Engineer: The target is UDP-4-amino-4,6-dideoxy-N-acetyl-beta-L-altrosamine N-acetyltransferase from Helicobacter pylori.

Target sequence: PNTALWMYSAFISLKTHLQFIEDLKNSPSHHYFLFKEEGVYLGVGSITKINFFHKHGYLGIYKNPFLKNGGETILKALECIAFEEFQLHSLHLEVMENNFKAIAFYEKNHYELEGRLKGFISKDKEFIDVLLYYKDKKKYNGQSALKF

Starting minibinder: MVEYLEFAPNDPELVEEFADYAEENFPFPDDPDPDDGGLFMVEFEYRGVPVTVMVVRPDPEHPAVFAVTDDGRRQLDDDELRELLEDVERRDR

Here is the predicted structure of the unmutated complex.
């Protein structure tokens, strides 16, 4: 066999592999987006702790506190980014058990309870459970009016 | 029509120092929503000119500061934030 050809191929593969590893080390697993609709800033959305091999990530919504609405618009945009751009299989989130508004919001948007972290948050001399919700790609409706 | 801008967070210690300075001027809503702590408008004077910034803090480790302009928002980098803080400290002398 041609030893020089093998070594050349291995060198190219190693360089590509080293570059790929370095890209992964520096590749953002956290993405933050500032959303605007019709000149109004809706808030921030995030997709974090992304694992591109296992195709999952976590979402966060941080609505502009001066608006009554906008959360659903942010959520739909994040789902479009997560399921269509990042090609994730599932999108996960955590919510404190006493955040009834957020729980109702996510359940209305077809997120399913998948678990509960008991006594996970210390707040006001009490320990609060954290609910775990998720949506997988099969429940995602790709019809979106989002501008990219 | 929904638009978005992806951003990279500022240094959390630097933003916390800036937020501590501006804390009494943060526009906090009277709304009892427990999740509304992540986006604030801060007004101050920089070299005699009124300036407004928007501070976003989705979590303590990933904050960002945006200058409010006639055209929209422009994120301040950490060097700009540091210069802003140094200017404020000079005025307090």
């Amino acid at each position: 066999p041609n030893t020089a050809l093998w070594m050349y191929s291995a060198f190219i593969s190693l360089k590509t592999h080293l570059q790929f590893i370095e890209d992964l080390k520096n590749s953002p697993s956290h993405h933050y987006f500032l959303f605007k609709e019709e000149g109004v800033y809706l808030g921030v959305g995030s997709i974090t702790k992304i694992n591109f091999f296992h195709k999952h990530g976590y979402l966060g919504i941080y609505k502009n506190p001066f608006l009554k609405n906008g959360g659903e618009t942010i959520l739909k945009a994040l789902e479009c980014i997560a399921f269509e751009e990042f090609q994730l299989h599932s999108l996960h989130l955590e919510v404190m058990e006493n955040n009834f508004k957020a729980i109702a919001f996510y359940e209305k948007n077809h997120y399913e309870l998948e678990g509960r972290l008991k006594g996970f948050i210390s707040k006001d001399k009490e320990f609060i459970d954290v609910l775990l919700y998720y949506k997988d790609k099969k429940k995602y409706n790709g019809q979106s009016a989002l501008k990219f | 029509m929904v638009e978005y801008l992806e951003f990279a967070p500022n240094d959390p210690e630097l933003v916390e120092e800036f937020a501590d300075y501006a804390e009494e001027n943060f526009p906090f809503p009277d709304d009892p929503d427990p999740d509304d702590g992540g986006l604030f408008m801060v007004e101050f004077e920089y070299r005699g000119v009124p300036v407004t910034v928007m501070v976003v803090r989705p979590d303590p480790e990933h904050p960002a500061v945006f200058a409010v302009t006639d055209d929209g928002r422009r994120q301040l980098d950490d060097d700009e934030l540091r210069e802003l803080l140094e200017d404020v400290e000079r005025r307090d002398r």

Analyst: Every structure and every change in binding here is predicted, not measured.

Engineer: What does Glu6His, in the binder's first strand, do?

Analyst: It ranks worse than the start. Glu6 hydrogen-bonds to target His31 and rests against Phe33. With histidine, the binder cannot be placed reliably, so no new contacts can be read.

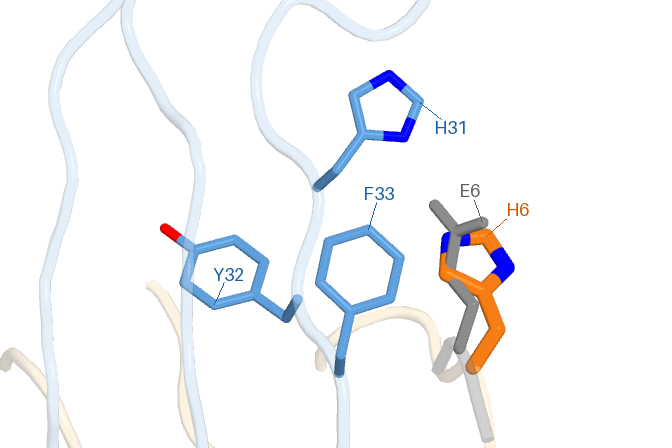
Glu6His near target His31, Tyr32 and Phe33, with the old side chain gray, the new one orange and target residues blue. Throughout, dashed lines are the polar contacts of just the one model drawn; the text goes by what most predictions agree on, which may be fewer bonds.

Engineer: And Glu6Thr?

Analyst: Predicted affinity is lower. Threonine still touches target Phe33, but the His31 hydrogen bond disappears and the binder shifts. That bond may need a carboxylate, which neither replacement has.

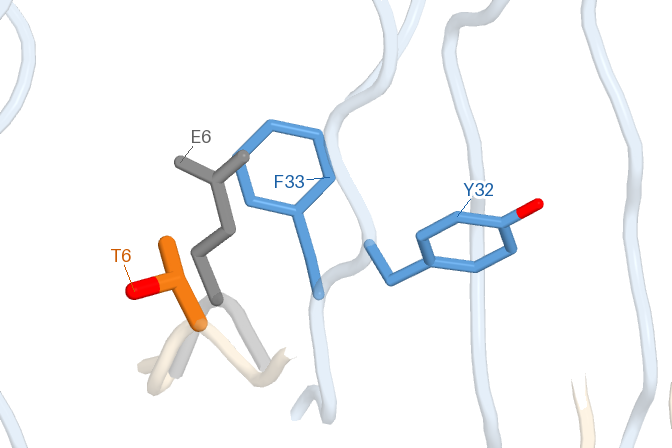
Glu6Thr beside target Tyr32 and Phe33.

Engineer: How does Val2Glu fare, earlier in that strand?

Analyst: It is less likely to bind, by the model. Val2 nestles against target Glu37, Thr73 and Leu146. Glutamate yields no trustworthy structure, though an acid beside Glu37 would plausibly be repelled.

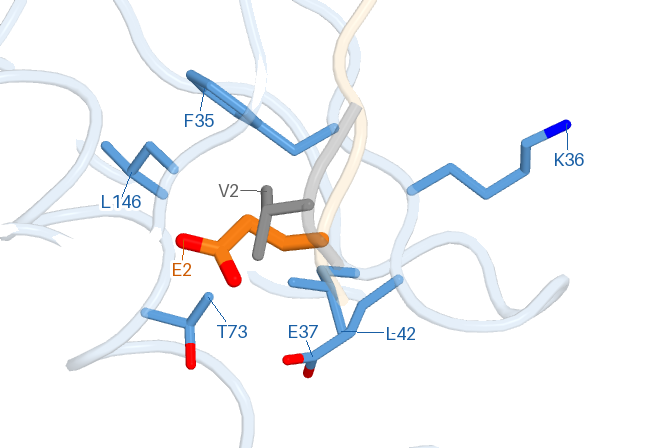
Val2Glu near target Glu37, Thr73 and Leu146.

Engineer: What about Leu39Met, in a binder loop?

Analyst: This candidate ranks better and becomes the working design. Leucine touches only target Asn64. With the binder repositioned, methionine also reaches Gly43, Val44 and Tyr62. Its longer, flexible side chain probably covers this surface more fully.

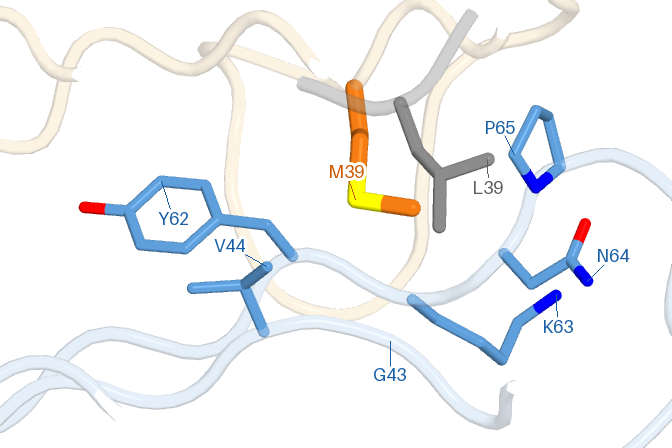
Leu39Met with target Gly43, Val44, Tyr62 and Asn64.

Engineer: Staying in that loop, Asp35Leu?

Analyst: It is predicted to stabilize the complex, and joins Met39 in the working design. Aspartate only grazes target Ile61, Tyr62, Asn99 and Ala102. Leucine lies against Phe105 and forms a backbone hydrogen bond with Lys63. As the binder moves, its Asp33 gains a salt bridge to that lysine. A hydrophobic side chain seems to suit the aromatic neighbor better than a charge does.

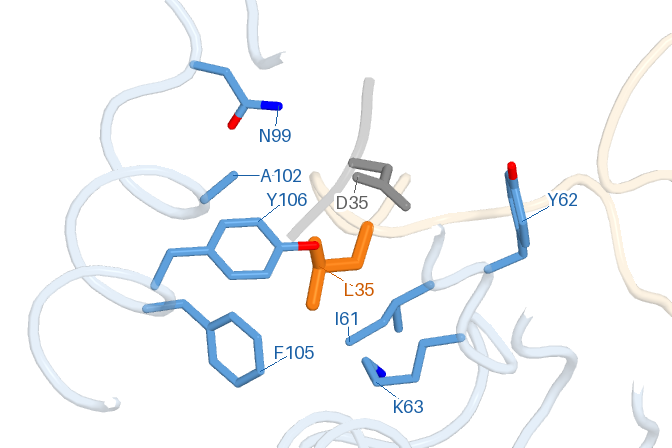
Asp35Leu with target Ile61, Lys63, Ala102 and Phe105.

Engineer: What happens with Gly37Glu?

Analyst: It ranks far worse. Glycine just brushes target Tyr62 and Lys63, and glutamate finds no lasting partner. The binder shifts, losing its Asp33 salt bridge and the contact between its Pro34 and target Lys101. The loop may need glycine's small size or backbone freedom.

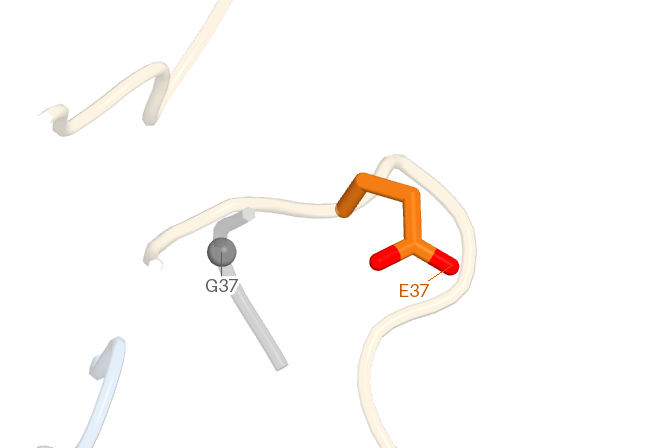
Gly37Glu, with no target residue close enough to draw.

Engineer: And Met41Leu, in the binder's second strand?

Analyst: That is inferior by the score. Methionine leans on target Tyr41, whereas leucine holds no steady contact. Other contacts come and go, but the branched side chain may simply lack the reach.

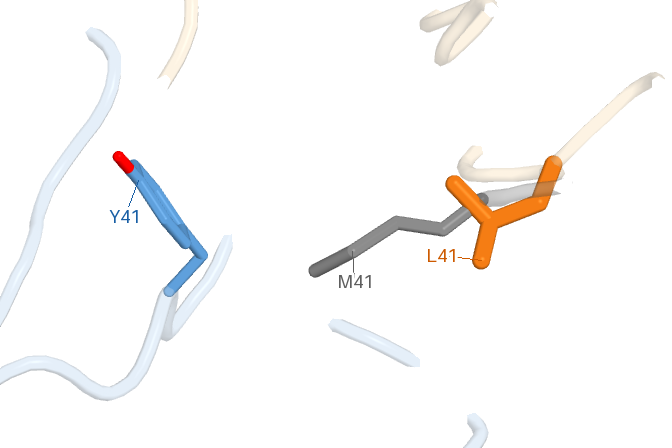
Met41Leu beside target Tyr41.

Engineer: Back in the loop, what does Pro34Met do?

Analyst: Predicted affinity is much lower. Methionine keeps proline's backbone hydrogen bond to target Asn99 but trades the Lys101 contact for Pro65. In the shifted pose, binder Asp33 and Leu35 both let go of target Lys63. Proline's rigid ring probably helps shape the loop for its neighbors.

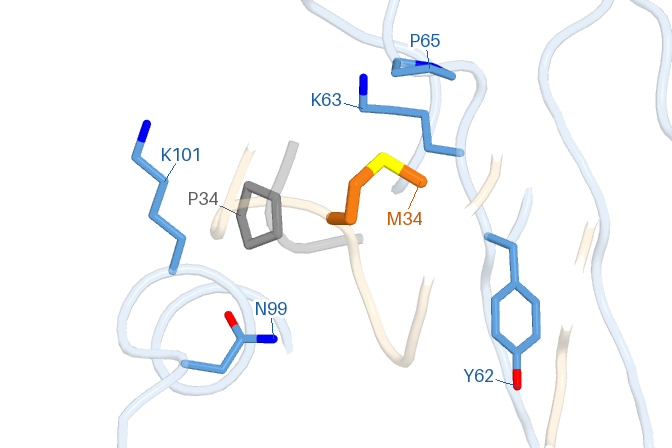
Pro34Met with target Lys63, Pro65, Asn99 and Lys101.

Engineer: How about Arg73Phe, in the binder's fifth strand?

Analyst: It ranks far worse. Arginine touches target Tyr41 and sits near the like charge of Lys36. Phenylalanine removes that charge, keeps Tyr41 and adds Leu34, so the local contacts don't explain the result. The binder does move, and its Val2 loses target Thr73 and a backbone bond to Lys147.

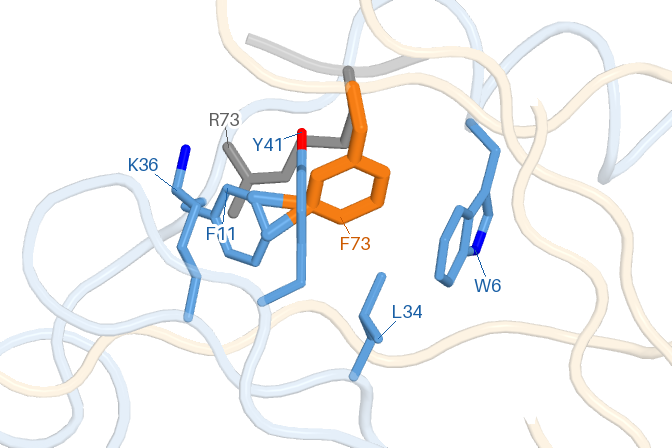
Arg73Phe with target Leu34, Lys36 and Tyr41.

Engineer: What about His62Leu, in a later loop?

Analyst: The ranking is about the same, so the working design stands. Histidine touches and hydrogen-bonds to target Tyr32, while leucine has no persistent contact. Either that interaction contributes little, or new contacts from the binder's loop around Leu35 compensate.

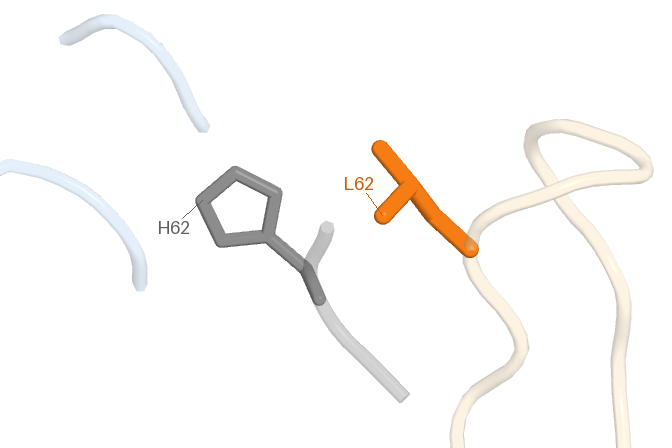
His62Leu, with no target residue within drawing range.

Engineer: Returning to the first strand, Glu6Asp?

Analyst: Predicted affinity is essentially unchanged, and Glu6 stays. Though shorter, aspartate preserves the hydrogen bond to target His31 and the contact with Phe33. Alongside the histidine and threonine candidates, this suggests the acidic group matters more than its length.

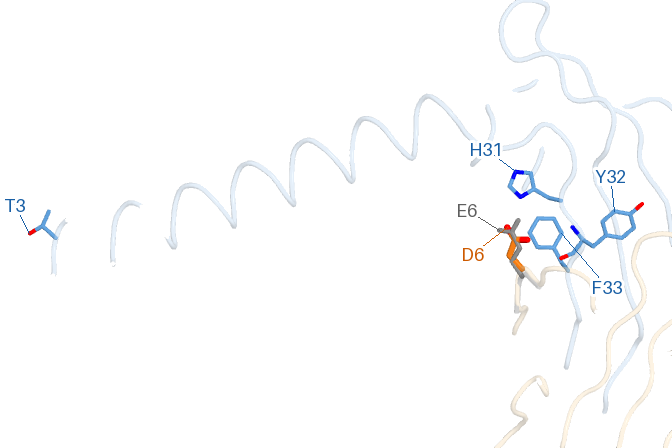
Glu6Asp with target His31 and Phe33.

Engineer: What does Leu35Arg do?

Analyst: The model makes it much less likely to bind. Leucine's contact with target Phe105 and backbone bond to Lys63 both vanish, and arginine settles on nothing as the binder shifts. Like the original aspartate, it puts a charge where a nonpolar group seems preferred.

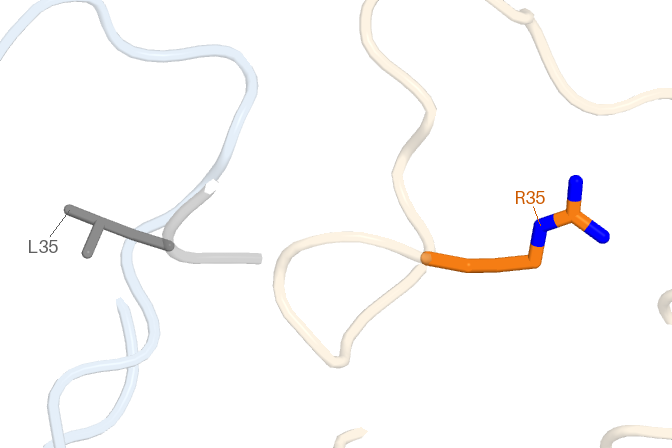
Leu35Arg, with no target residue near enough to show.

Engineer: And Val2Ser?

Analyst: It is far inferior by the score. Serine hydrogen-bonds to target Glu37, but gives up valine's packing against Glu37, Thr73 and Leu146, plus the backbone bond to Lys147. Considering glutamate too, this site appears to favor nonpolar bulk over a polar group.

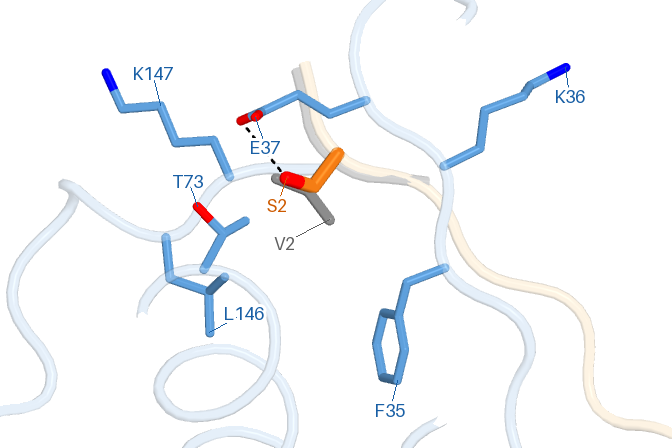
Val2Ser with target Glu37, Thr73, Leu146 and Lys147.

Engineer: How does Met39Ser compare?

Analyst: It is predicted to destabilize the complex considerably. In the working design, methionine spans target Tyr41, Gly43 and Asn64. Serine keeps none of these, and binder Met54 slips off target Leu34. The order of methionine, leucine and serine is consistent with a need for hydrophobic reach.

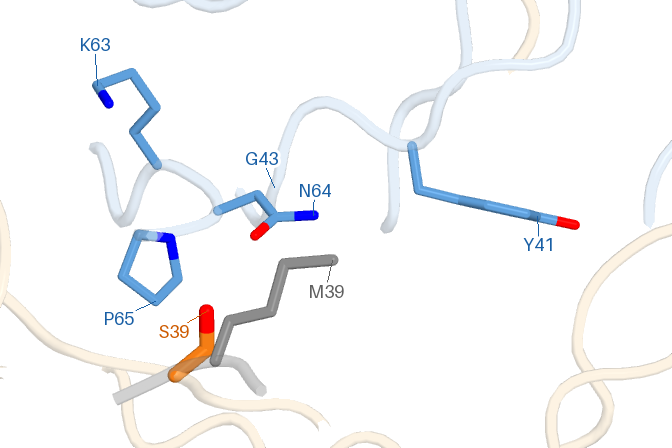
Met39Ser with target Tyr41, Gly43 and Asn64.

Engineer: What about Leu35Ala?

Analyst: It ranks far worse. Alanine loses both target Phe105 and the backbone bond to Lys63, and the binder shifts. Being uncharged is apparently not enough: the side chain probably needs leucine's bulk to anchor the loop.

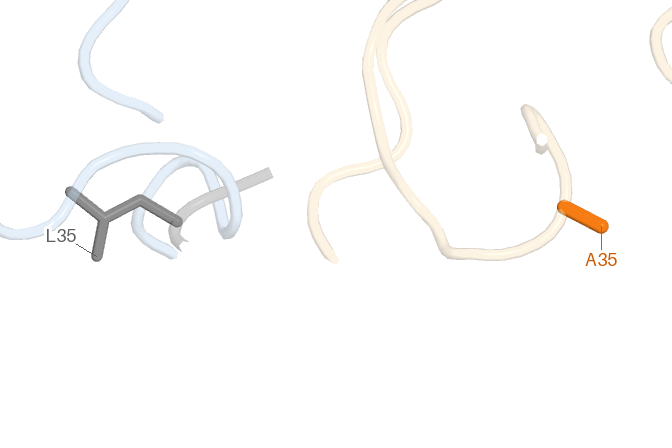
Leu35Ala, with no target residue close enough to appear.

Engineer: And Phe7Leu, just past the first strand?

Analyst: Predicted affinity is higher, so Leu7 enters the working design alongside Leu35 and Met39. Leucine keeps phenylalanine's backbone bond to target Tyr32 and its packing with Tyr32, Phe33, Leu34 and Val44, so these contacts don't explain the gain. The smaller side chain may let the binder settle differently: its Met41 now reaches target Asn64 and Pro65, and its Thr52 meets target Tyr41, although the Asp33 salt bridge goes.

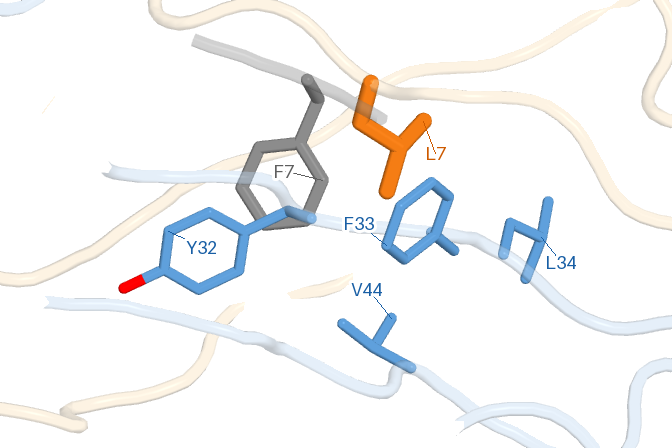
Phe7Leu with target Tyr32, Phe33, Leu34 and Val44.

Engineer: What happens with Leu7Ala?

Analyst: That candidate ranks far worse. The backbone bond to target Tyr32 survives, but alanine packs only against Leu34, leaving Tyr32, Phe33 and Val44. The patch seems to need a sizeable hydrophobic side chain, though not necessarily a ring.

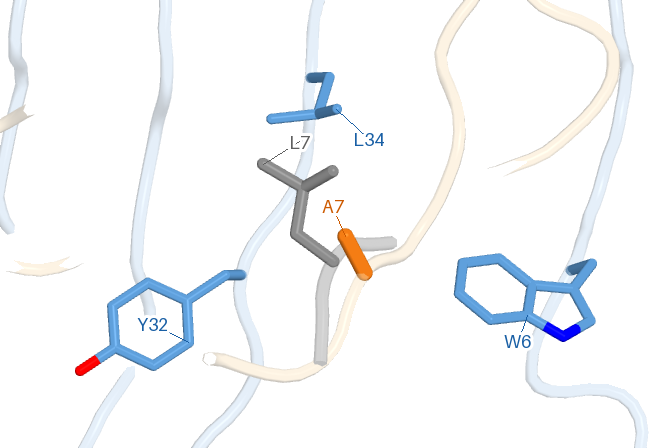
Leu7Ala with target Tyr32 and Leu34.

Engineer: And Tyr4Arg, in the first strand?

Analyst: It is about level by the score and is not carried forward. Arginine retains tyrosine's contacts with target Phe33, Phe35, Ile81 and Phe148, and adds a salt bridge to Glu85. Its long hydrocarbon stem presumably stands in for the ring, while the charge pair brings no evident net gain.

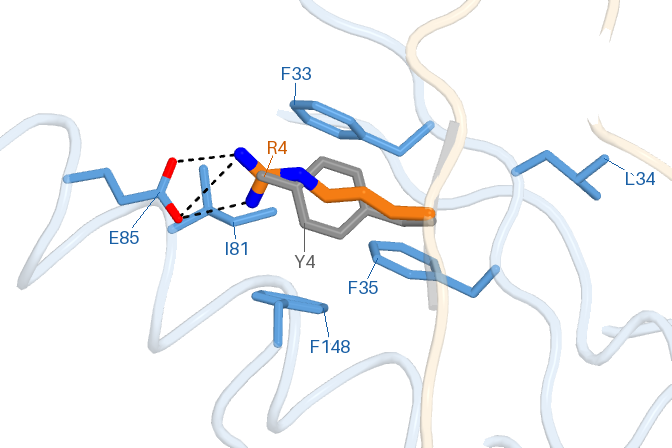
Tyr4Arg with target Phe33, Phe35, Ile81, Glu85 and Phe148.

Engineer: Which design comes out best overall?

Analyst: The one with Phe7Leu, Asp35Leu and Leu39Met. It ranks far better than the start, and its interface is predicted with confidence.

Final sequence: MVEYLELAPNDPELVEEFADYAEENFPFPDDPDPLDGGMFMVEFEYRGVPVTVMVVRPDPEHPAVFAVTDDGRRQLDDDELRELLEDVERRDR

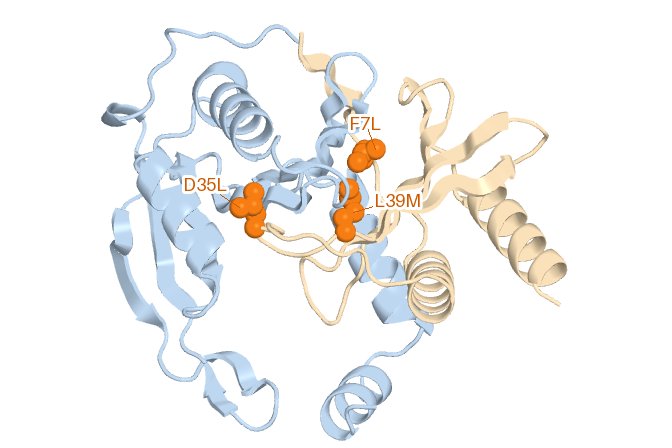
The final complex, with the target pale blue, the binder pale orange and the changed side chains as orange spheres.

Engineer: So what does this target want from a binder?

Analyst: The predictions favor a strand paired with the target's own, with binder Glu3, Leu5 and Leu7 making backbone bonds to target Lys36, Leu34 and Tyr32. Along it, they favor nonpolar valine at position 2, an acid at 6 for target His31, and leucine at 7. At position 4, tyrosine and arginine serve similarly against the target's hydrophobic patch.

They also favor a loop anchored by Leu35, which in the final model lies against target Ile61, Ala102 and Phe105, while binder Asp36 hydrogen-bonds to target Ile61 and Tyr106. Methionines at 39 and 41 supply reach toward target Val44 and Tyr41, respectively.

The predictions argue against polar residues at 2, losing the acid at 6, charge at 35, and small side chains at 7, 35 or 39. They also favor keeping binder Pro34, Gly37 and Arg73, though each was compared with only one alternative.